The starting design is a 63-residue minibinder modelled against uridine kinase from Actinomycetes.

Target sequence: MVHVDDFYRDMPHERRWALSPEEGLQQYFDWQRLRREALEPLKSGQPAHYRPYSWLPTGGLAPRSIALAARPVIIVEGVYAARPEVKDLIDLAVLVETPRAERFRRLTARGHGNQHWWSRWDAAETLYFTRVRPTDTFDLVVPGH

Starting design: SNHADITLPNGSELTLEFDYDDDGDPSALTVTDEDGEVALEKASNFKELLEALQDLFEEVLSR

Folding the sequences together gives this model.
């Protein structure tokens, strides 16, 4: 399984926290690296090799690479997994609704967020689901409570 | 109801049903085939449910 969290963009936290919602939508996750290092190899039946984002308080990519074998079915999971920039590599897009506040709380507890940044992070997700991937464009929607 | 119907590339039809915990997070998955038989039933965290679903789809597609 490919985790979009492994492709969090390696950038200084202060720069990340200053991004606008539009910039965050484009830059929070390194979708170019996700595409090049995971999705394209796996779609072609080749192994993927990539350094996951470490999620240490200081950030950065892990020193060791993950090796992921190609399989007939690969799940790609993450909030931006179905973005247009990788849509040609996705056969089925599923939206599973979850509480947004819990995701941001986890980021802040691990040193990857702050309370002033919450509104821009939330606005980037809102732009995604209203303008980039409206919820009615997903092949399946699994509702939350 | 909280179910979704999926047709795999080989034409197999499955029904996915997630159950949720009190926080609204997926905590169980039931998959039923087109004959109404349970193909997968698991209670776990969401990532483990997705891993099980990936394995099931591969099994169904290998026919």
């Amino acid at each position: 399984m490919v985790h979009v969290d492994d492709f969090y963009r390696d950038m200084p936290h202060e720069r990340r926290w200053a991004l606008s919602p539009e910039e965050g939508l484009q830059q929070y996750f390194d979708w170019q690296r996700l595409r090049r290092e995971a999705l394209e190899p796996l779609k072609s039946g080749q192994p993927a090799h990539y350094r996951p984002y470490s999620w240490l308080p200081t950030g950065g990519l892990a020193p060791r690479s993950i090796a992921l074998a190609a399989r007939p079915v690969i799940i790609v999971e993450g909030v931006y997994a179905a973005r247009p920039e990788v849509k040609d590599l996705i056969d089925l897009a599923v939206l599973v609704e979850t509480p947004r506040a819990e995701r941001f709380r986890r980021l802040t507890a691990r040193g990857h967020g702050n309370q002033h940044w919450w509104s821009r992070w939330d606005a980037a997700e809102t732009l995604y689901f209203t303008r980039v991937r409206p919820t009615d464009t997903f092949d399946l929607v699994v509702p939350g409570h | 109801s909280n179910h979704a119907d999926i047709t795999l590339p080989n034409g197999s039809e499955l029904t996915l049903e997630f159950d949720y915990d009190d926080d609204g997070d997926p905590s169980a998955l039931t998959v039923t085939d087109e004959d109404g038989e349970v193909a997968l039933e698991k209670a776990s965290n969401f990532k483990e449910l997705l891993e099980a679903l990936q394995d099931l789809f591969e099994e169904v597609l290998s026919r």

Every structure and change in binding described here is a computer prediction, not an experimental observation.

The binder's helix supplies much of the interface. Its F46, L50 and F57 rest on the target's hydrophobic V96, I75 and V73 respectively, and its Q54 hydrogen-bonds to the backbone of target I75. Salt bridges join binder K47 to target E77, and binder D55 and E58 to target R71. The binder's strands and loops reach target L92, T98 and the C-terminal stretch from L140 to H145.

Each variant makes substitutions in the baseline, the best binder design so far. Target residues are always labelled as such.

Q: If Y20→F and D25→E were made, would you expect a stronger or weaker binder?

A: Neither; predicted binding is comparable, and the baseline stays. Without its hydroxyl, the ring at strand position 20 leaves target H145 for target V96, P143 and G144. Loop residue 25 trades a faint contact with target R106 for one with target R103.

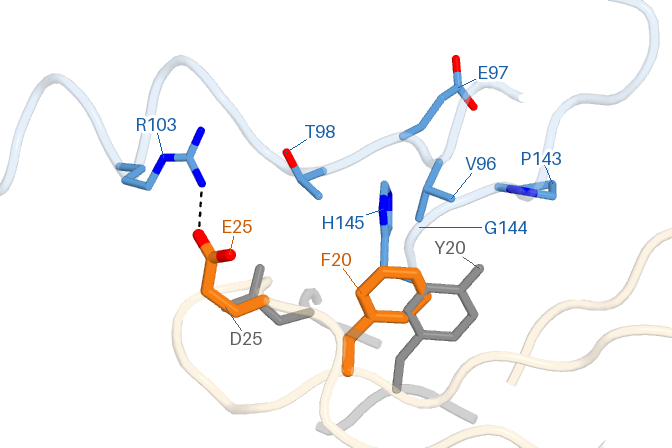
Y20→F and D25→E near target V96, R103 and P143 to H145, with old side chains gray, new ones orange and target residues blue. Here and below, any dashes link polar atoms that lie close in one sampled model; some don't hold up in repeat predictions, and the text doesn't count them.

Q: Which direction does predicted affinity move with F18→V and F57→W?

A: Sharply downward. In the baseline, F18 grazes target V142 and F57 lies against target V73. Valine may leave a cavity and tryptophan may crowd the helix face, but the variant cannot be placed reliably enough to check either idea.

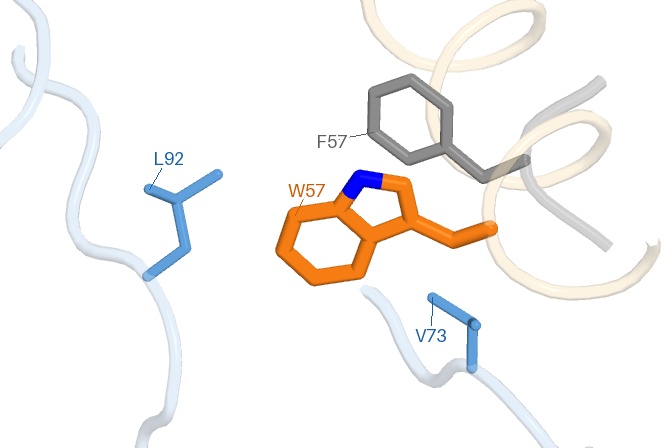
F57→W beside target V73 and L92.

Q: Is modelled binding preserved, improved or reduced following N2→Y and F18→M?

A: Reduced. Loop residue N2 normally meets target P143, and F18 sits at the edge of target V142. The new contacts are uncertain. Both variants that remove the F18 ring lose ground, which suggests it is useful, although neither changes it alone.

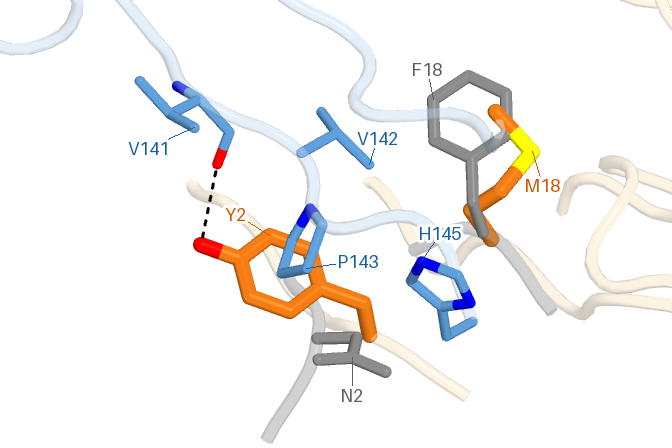
N2→Y and F18→M near target V142, P143 and H145.

Q: How does the variant with D23→T, L53→I and E58→Y stack up against the baseline?

A: Far behind it in predicted binding. D23 and L53 have only light contacts, with target P99 and I75 respectively, whereas E58 lies along target R71 to V73 and pairs with the arginine's charge. Tyrosine cannot keep that salt bridge, and β-branched isoleucine suits a helix less well than leucine. With no dependable pose, these remain possible causes.

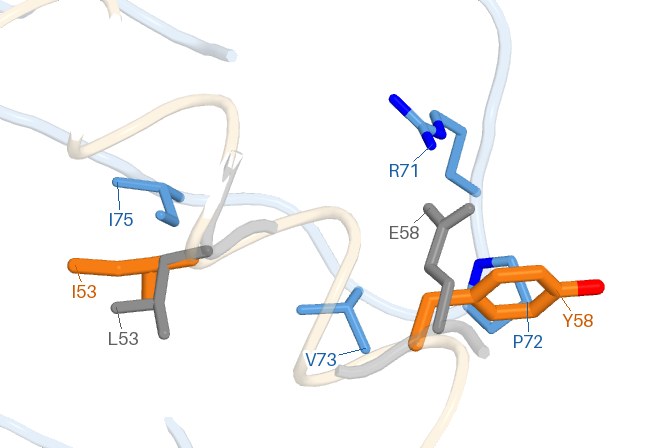
E58→Y and L53→I facing target R71, P72, V73 and I75.

Q: With E51→L and E58→A, would you call the result a stronger or weaker binder?

A: Weaker, by prediction. Leucine at 51 meets target M1 as the glutamate does. Alanine at 58 still touches target P72 and V73 but gives up both packing and charge pairing with target R71, which seems the likelier cost.

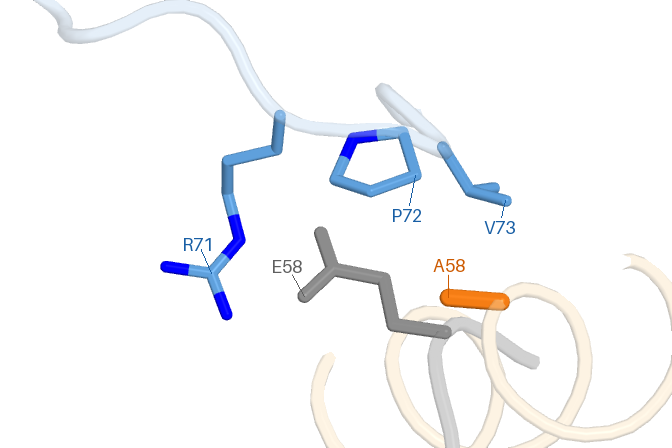
E58→A beside target R71, P72 and V73.

Q: Which way does computed affinity move with Y20→F, K47→V and E58→D?

A: Upward, and all three substitutions enter the baseline. F20 again moves from target H145 to target V96, P143 and G144. V47 gives up the salt bridge to target E77 and only skims that area. The shorter D58 lets go of target P72 and V73 but keeps its bridge to target R71.

Elsewhere, Q54 exchanges packing on target V73 for a hydrogen bond to its backbone, P9 reaches target V73, and F57 gains target I75, while I6 loses target L92 and L50 loses target I75. Since Y20→F brings no gain alongside D25→E, the helix substitutions may matter more, but none is isolated.

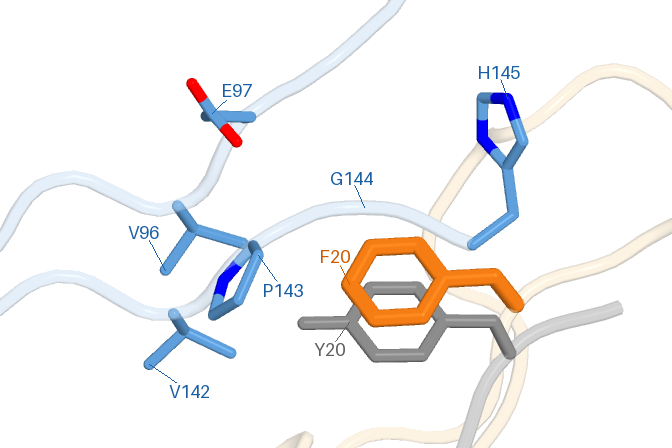
Y20→F among target V96 and V142 to H145.

Q: Is predicted binding preserved, improved or reduced after S44→G and F57→I?

A: Improved, so both are carried forward. Loop position 44 has no lasting contact with the target either way. I57 keeps target V73 and releases target I75, while F18 settles onto target V96. A smaller hydrophobic side chain may let the binder seat better, or glycine may relax the loop before the helix.

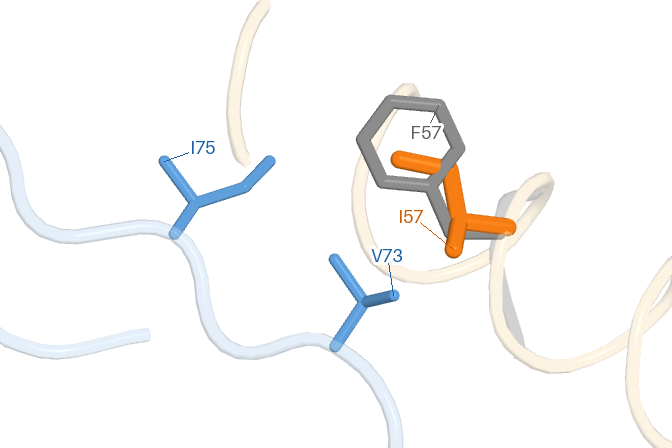
F57→I next to target V73 and I75.

Q: How does the variant with D25→E and E51→D compare with the baseline?

A: Roughly level in modelled binding, so neither is kept. D25 only brushes target P99 and E102. The longer glutamate lies against target P99 and forms a salt bridge with target R106, but also nears the negative charge of target E102. D51 still meets target M1. Repulsion, or the shortening at 51, may cancel the benefit of the new bridge.

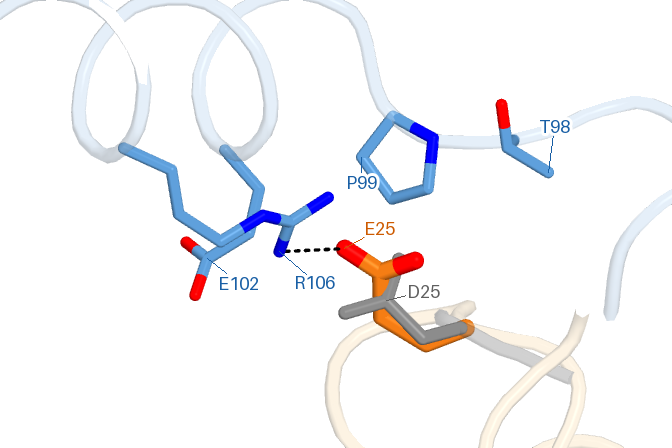
D25→E near target P99, E102 and R106.

Q: If F20→V, L50→W and L61→I were made, would you expect a stronger or weaker binder?

A: Much weaker, according to the prediction. All three baseline residues pack at the interface: F20 on target V96, V142 and G144, L50 on target M1 and E77, and L61 on target P72 and V73. The replacements remain hydrophobic, so size and shape are the likely trouble, though the variant has no trustworthy pose to confirm it.

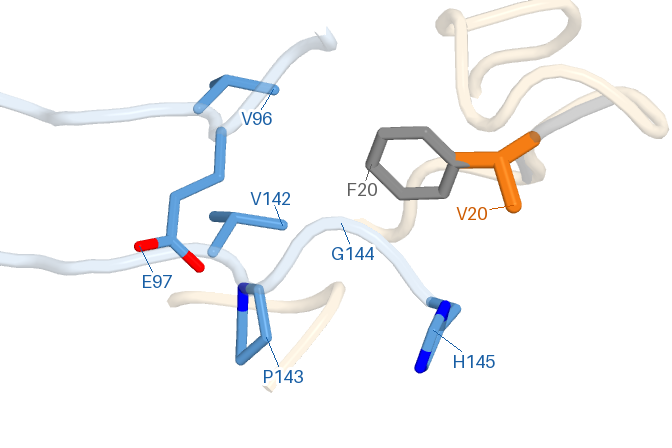
F20→V, laid onto the baseline's pose, near target V96, V142 and G144.

Q: Which direction does predicted affinity take with A4→V, D25→E and E41→D?

A: Upward, making this the new baseline. Alanine at strand position 4 hardly reaches target L140 and V142, whereas valine packs against both. E25 again bridges to target R106, now resting on target P99 and E102 despite the latter's like charge. Position 41 stays out of steady contact, and F20 gains target H145. Because D25→E also appears in level variants, better hydrophobic filling by V4 is an attractive explanation, though an unproven one.

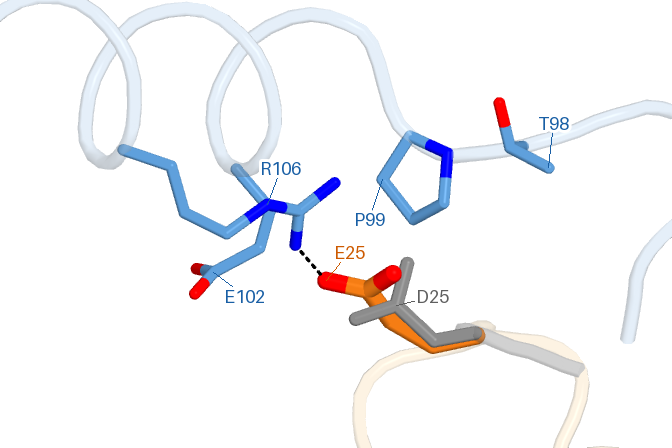
D25→E with target T98, P99, E102 and R106.

Q: Is computed binding preserved, improved or reduced following P26→N and E51→D?

A: Greatly reduced. P26 sits on target T98, a contact asparagine fails to hold, while D51 retains target M1. Farther away, F18 loses target V96, and F20 loses target V142 and H145. Proline's rigid ring may shape the loop that positions the neighbouring strand.

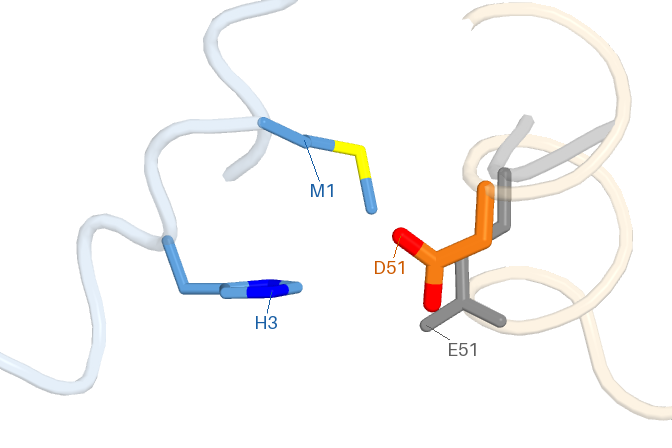
E51→D beside target M1 and H3.

Q: How does the variant with F46→Y, Q54→N and L61→V stack up?

A: Far behind the baseline in predicted binding. Asparagine, one carbon shorter than glutamine, still touches target I75 but loses the hydrogen bonds to the backbone of target V73 and I75. Y46 adds a polar hydroxyl and loosens on target V96, and V61 keeps target P72 but not target V73. F18 also loses target V96, and F20 target H145. Lost reach at 54 and 61 probably contributes.

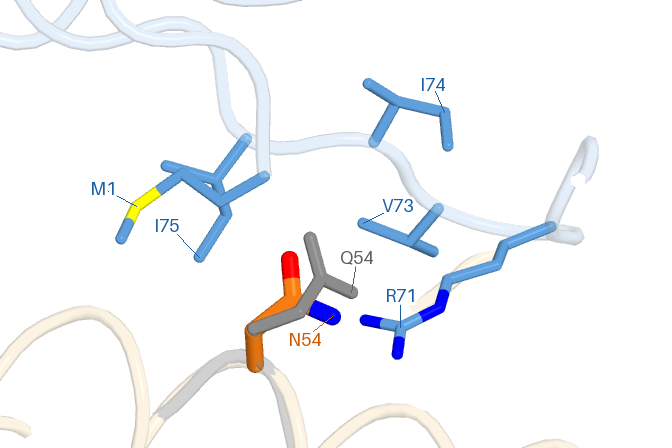
Q54→N facing target V73, I74 and I75.

Q: Would F46→Y, V47→T and L50→F give a stronger or weaker binder?

A: A much weaker one is predicted, and the binder shifts position. Residue 46 moves from target V96 to target E77, F50 keeps target M1 but loses target E77, and residue 47 stays marginal. The E25 bridge to target R106 breaks, and F20 leaves target V142. Extra bulk at 46 and 50 may push the helix out of its seat.

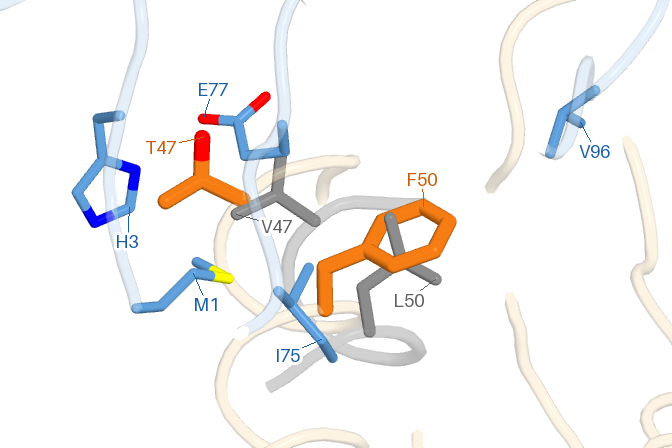
L50→F and V47→T near target M1, H3 and E77.

Q: Where does modelled affinity go with E25→R, V47→K and Q54→A?

A: Steeply downward. No reliable pose emerges, so the reasoning rests on the baseline. Arginine at 25 would face the positive target R106, and alanine at 54 has no amide to offer the backbone of target V73 and I75. Restoring lysine at 47, where valine only skims target E77, does not rescue the combination.

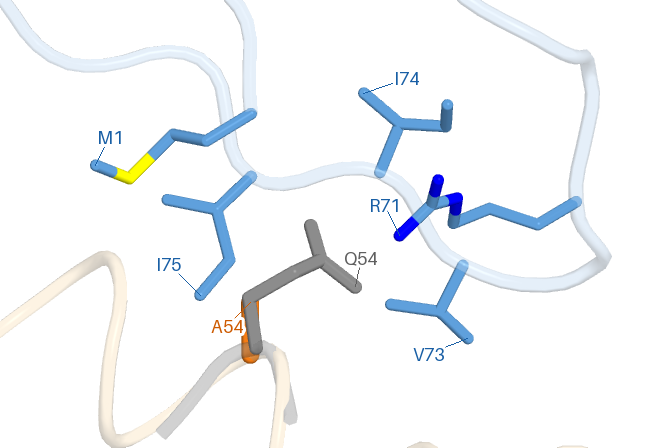
Q54→A, laid onto the baseline's pose, beside target V73 to I75.

Q: Is predicted binding preserved, improved or reduced with D5→F and Q54→V?

A: Reduced by a wide margin, and the binder's placement becomes uncertain. D5 has only a glancing contact with target L140, whereas valine at 54 cannot make glutamine's hydrogen bonds to target V73 and I75. Every variant replacing Q54 fares much worse, which points to those bonds, although each carries other substitutions.

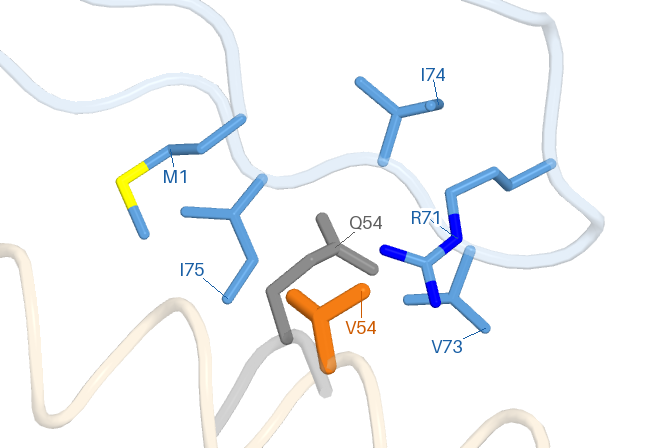
Q54→V near target R71, V73 and I75.

Q: How does the variant with E25→R, L50→F and E51→D measure up to the baseline?

A: Far behind it in computed binding, with no dependable pose. Reversing the charge at 25 would remove the bridge to target R106, and the other substitutions alter the helix where it covers target M1. Each also appears in another much poorer variant, so the blame cannot be divided.

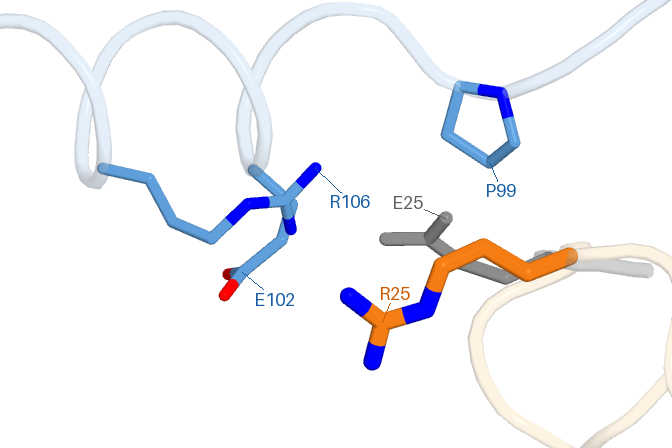
E25→R near target P99, E102 and R106.

Q: If E51→D and L56→V were made, would you call the result stronger or weaker?

A: Weaker, as modelled. The shorter D51 now scarcely reaches target M1, and E25 moves away from the charge of target E102. Position 56 has no steady target contact before or after. These small shifts explain little, but aspartate and valine both favor helices less than the residues they replace.

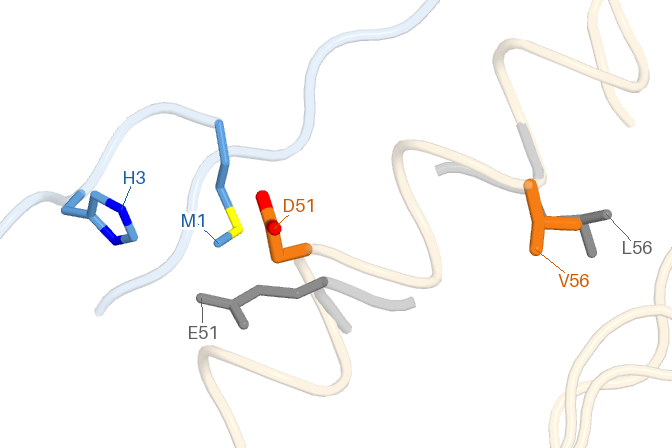
E51→D and L56→V with target M1 and H3.

The best design overall carries A4→V, Y20→F, D25→E, E41→D, S44→G, K47→V, F57→I and E58→D. It is predicted to bind far better than the starting design, with a confidently modelled interface.

Final design: SNHVDITLPNGSELTLEFDFDDDGEPSALTVTDEDGEVALDKAGNFVELLEALQDLIDEVLSR

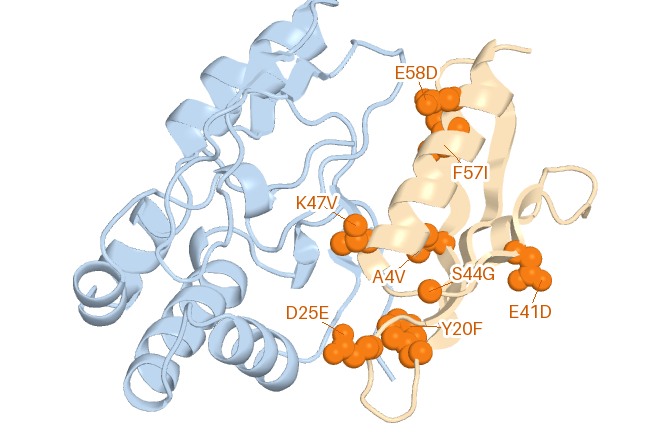
The whole final complex, with the target pale blue, the binder pale orange and side chains that differ from the start as orange spheres.

Against this target, the predictions favor a helix with glutamine at 54, long enough to hydrogen-bond to the backbone of target V73 and I75. Around it, aliphatic L53, I57 and L61 cover target I75, V73 and P72, and an acidic residue at 58 pairs with target R71. Farther along, L50 and E51 cover target M1.

They also favor hydrophobic packing on target V96, L140 and V142, supplied by phenylalanines at 18, 20 and 46 and valine at 4. In the adjoining loop, proline at 26 rests on target T98 and glutamate at 25 reaches target R106. A salt bridge from position 47 appears dispensable.

Because substitutions always come in groups, the cautions are inferences. The predictions argue against replacing Q54, P26 or the F18 ring, removing the negative charge at 58, putting a positive charge at 25, and adding a hydroxyl at 46 or aromatic bulk at 50.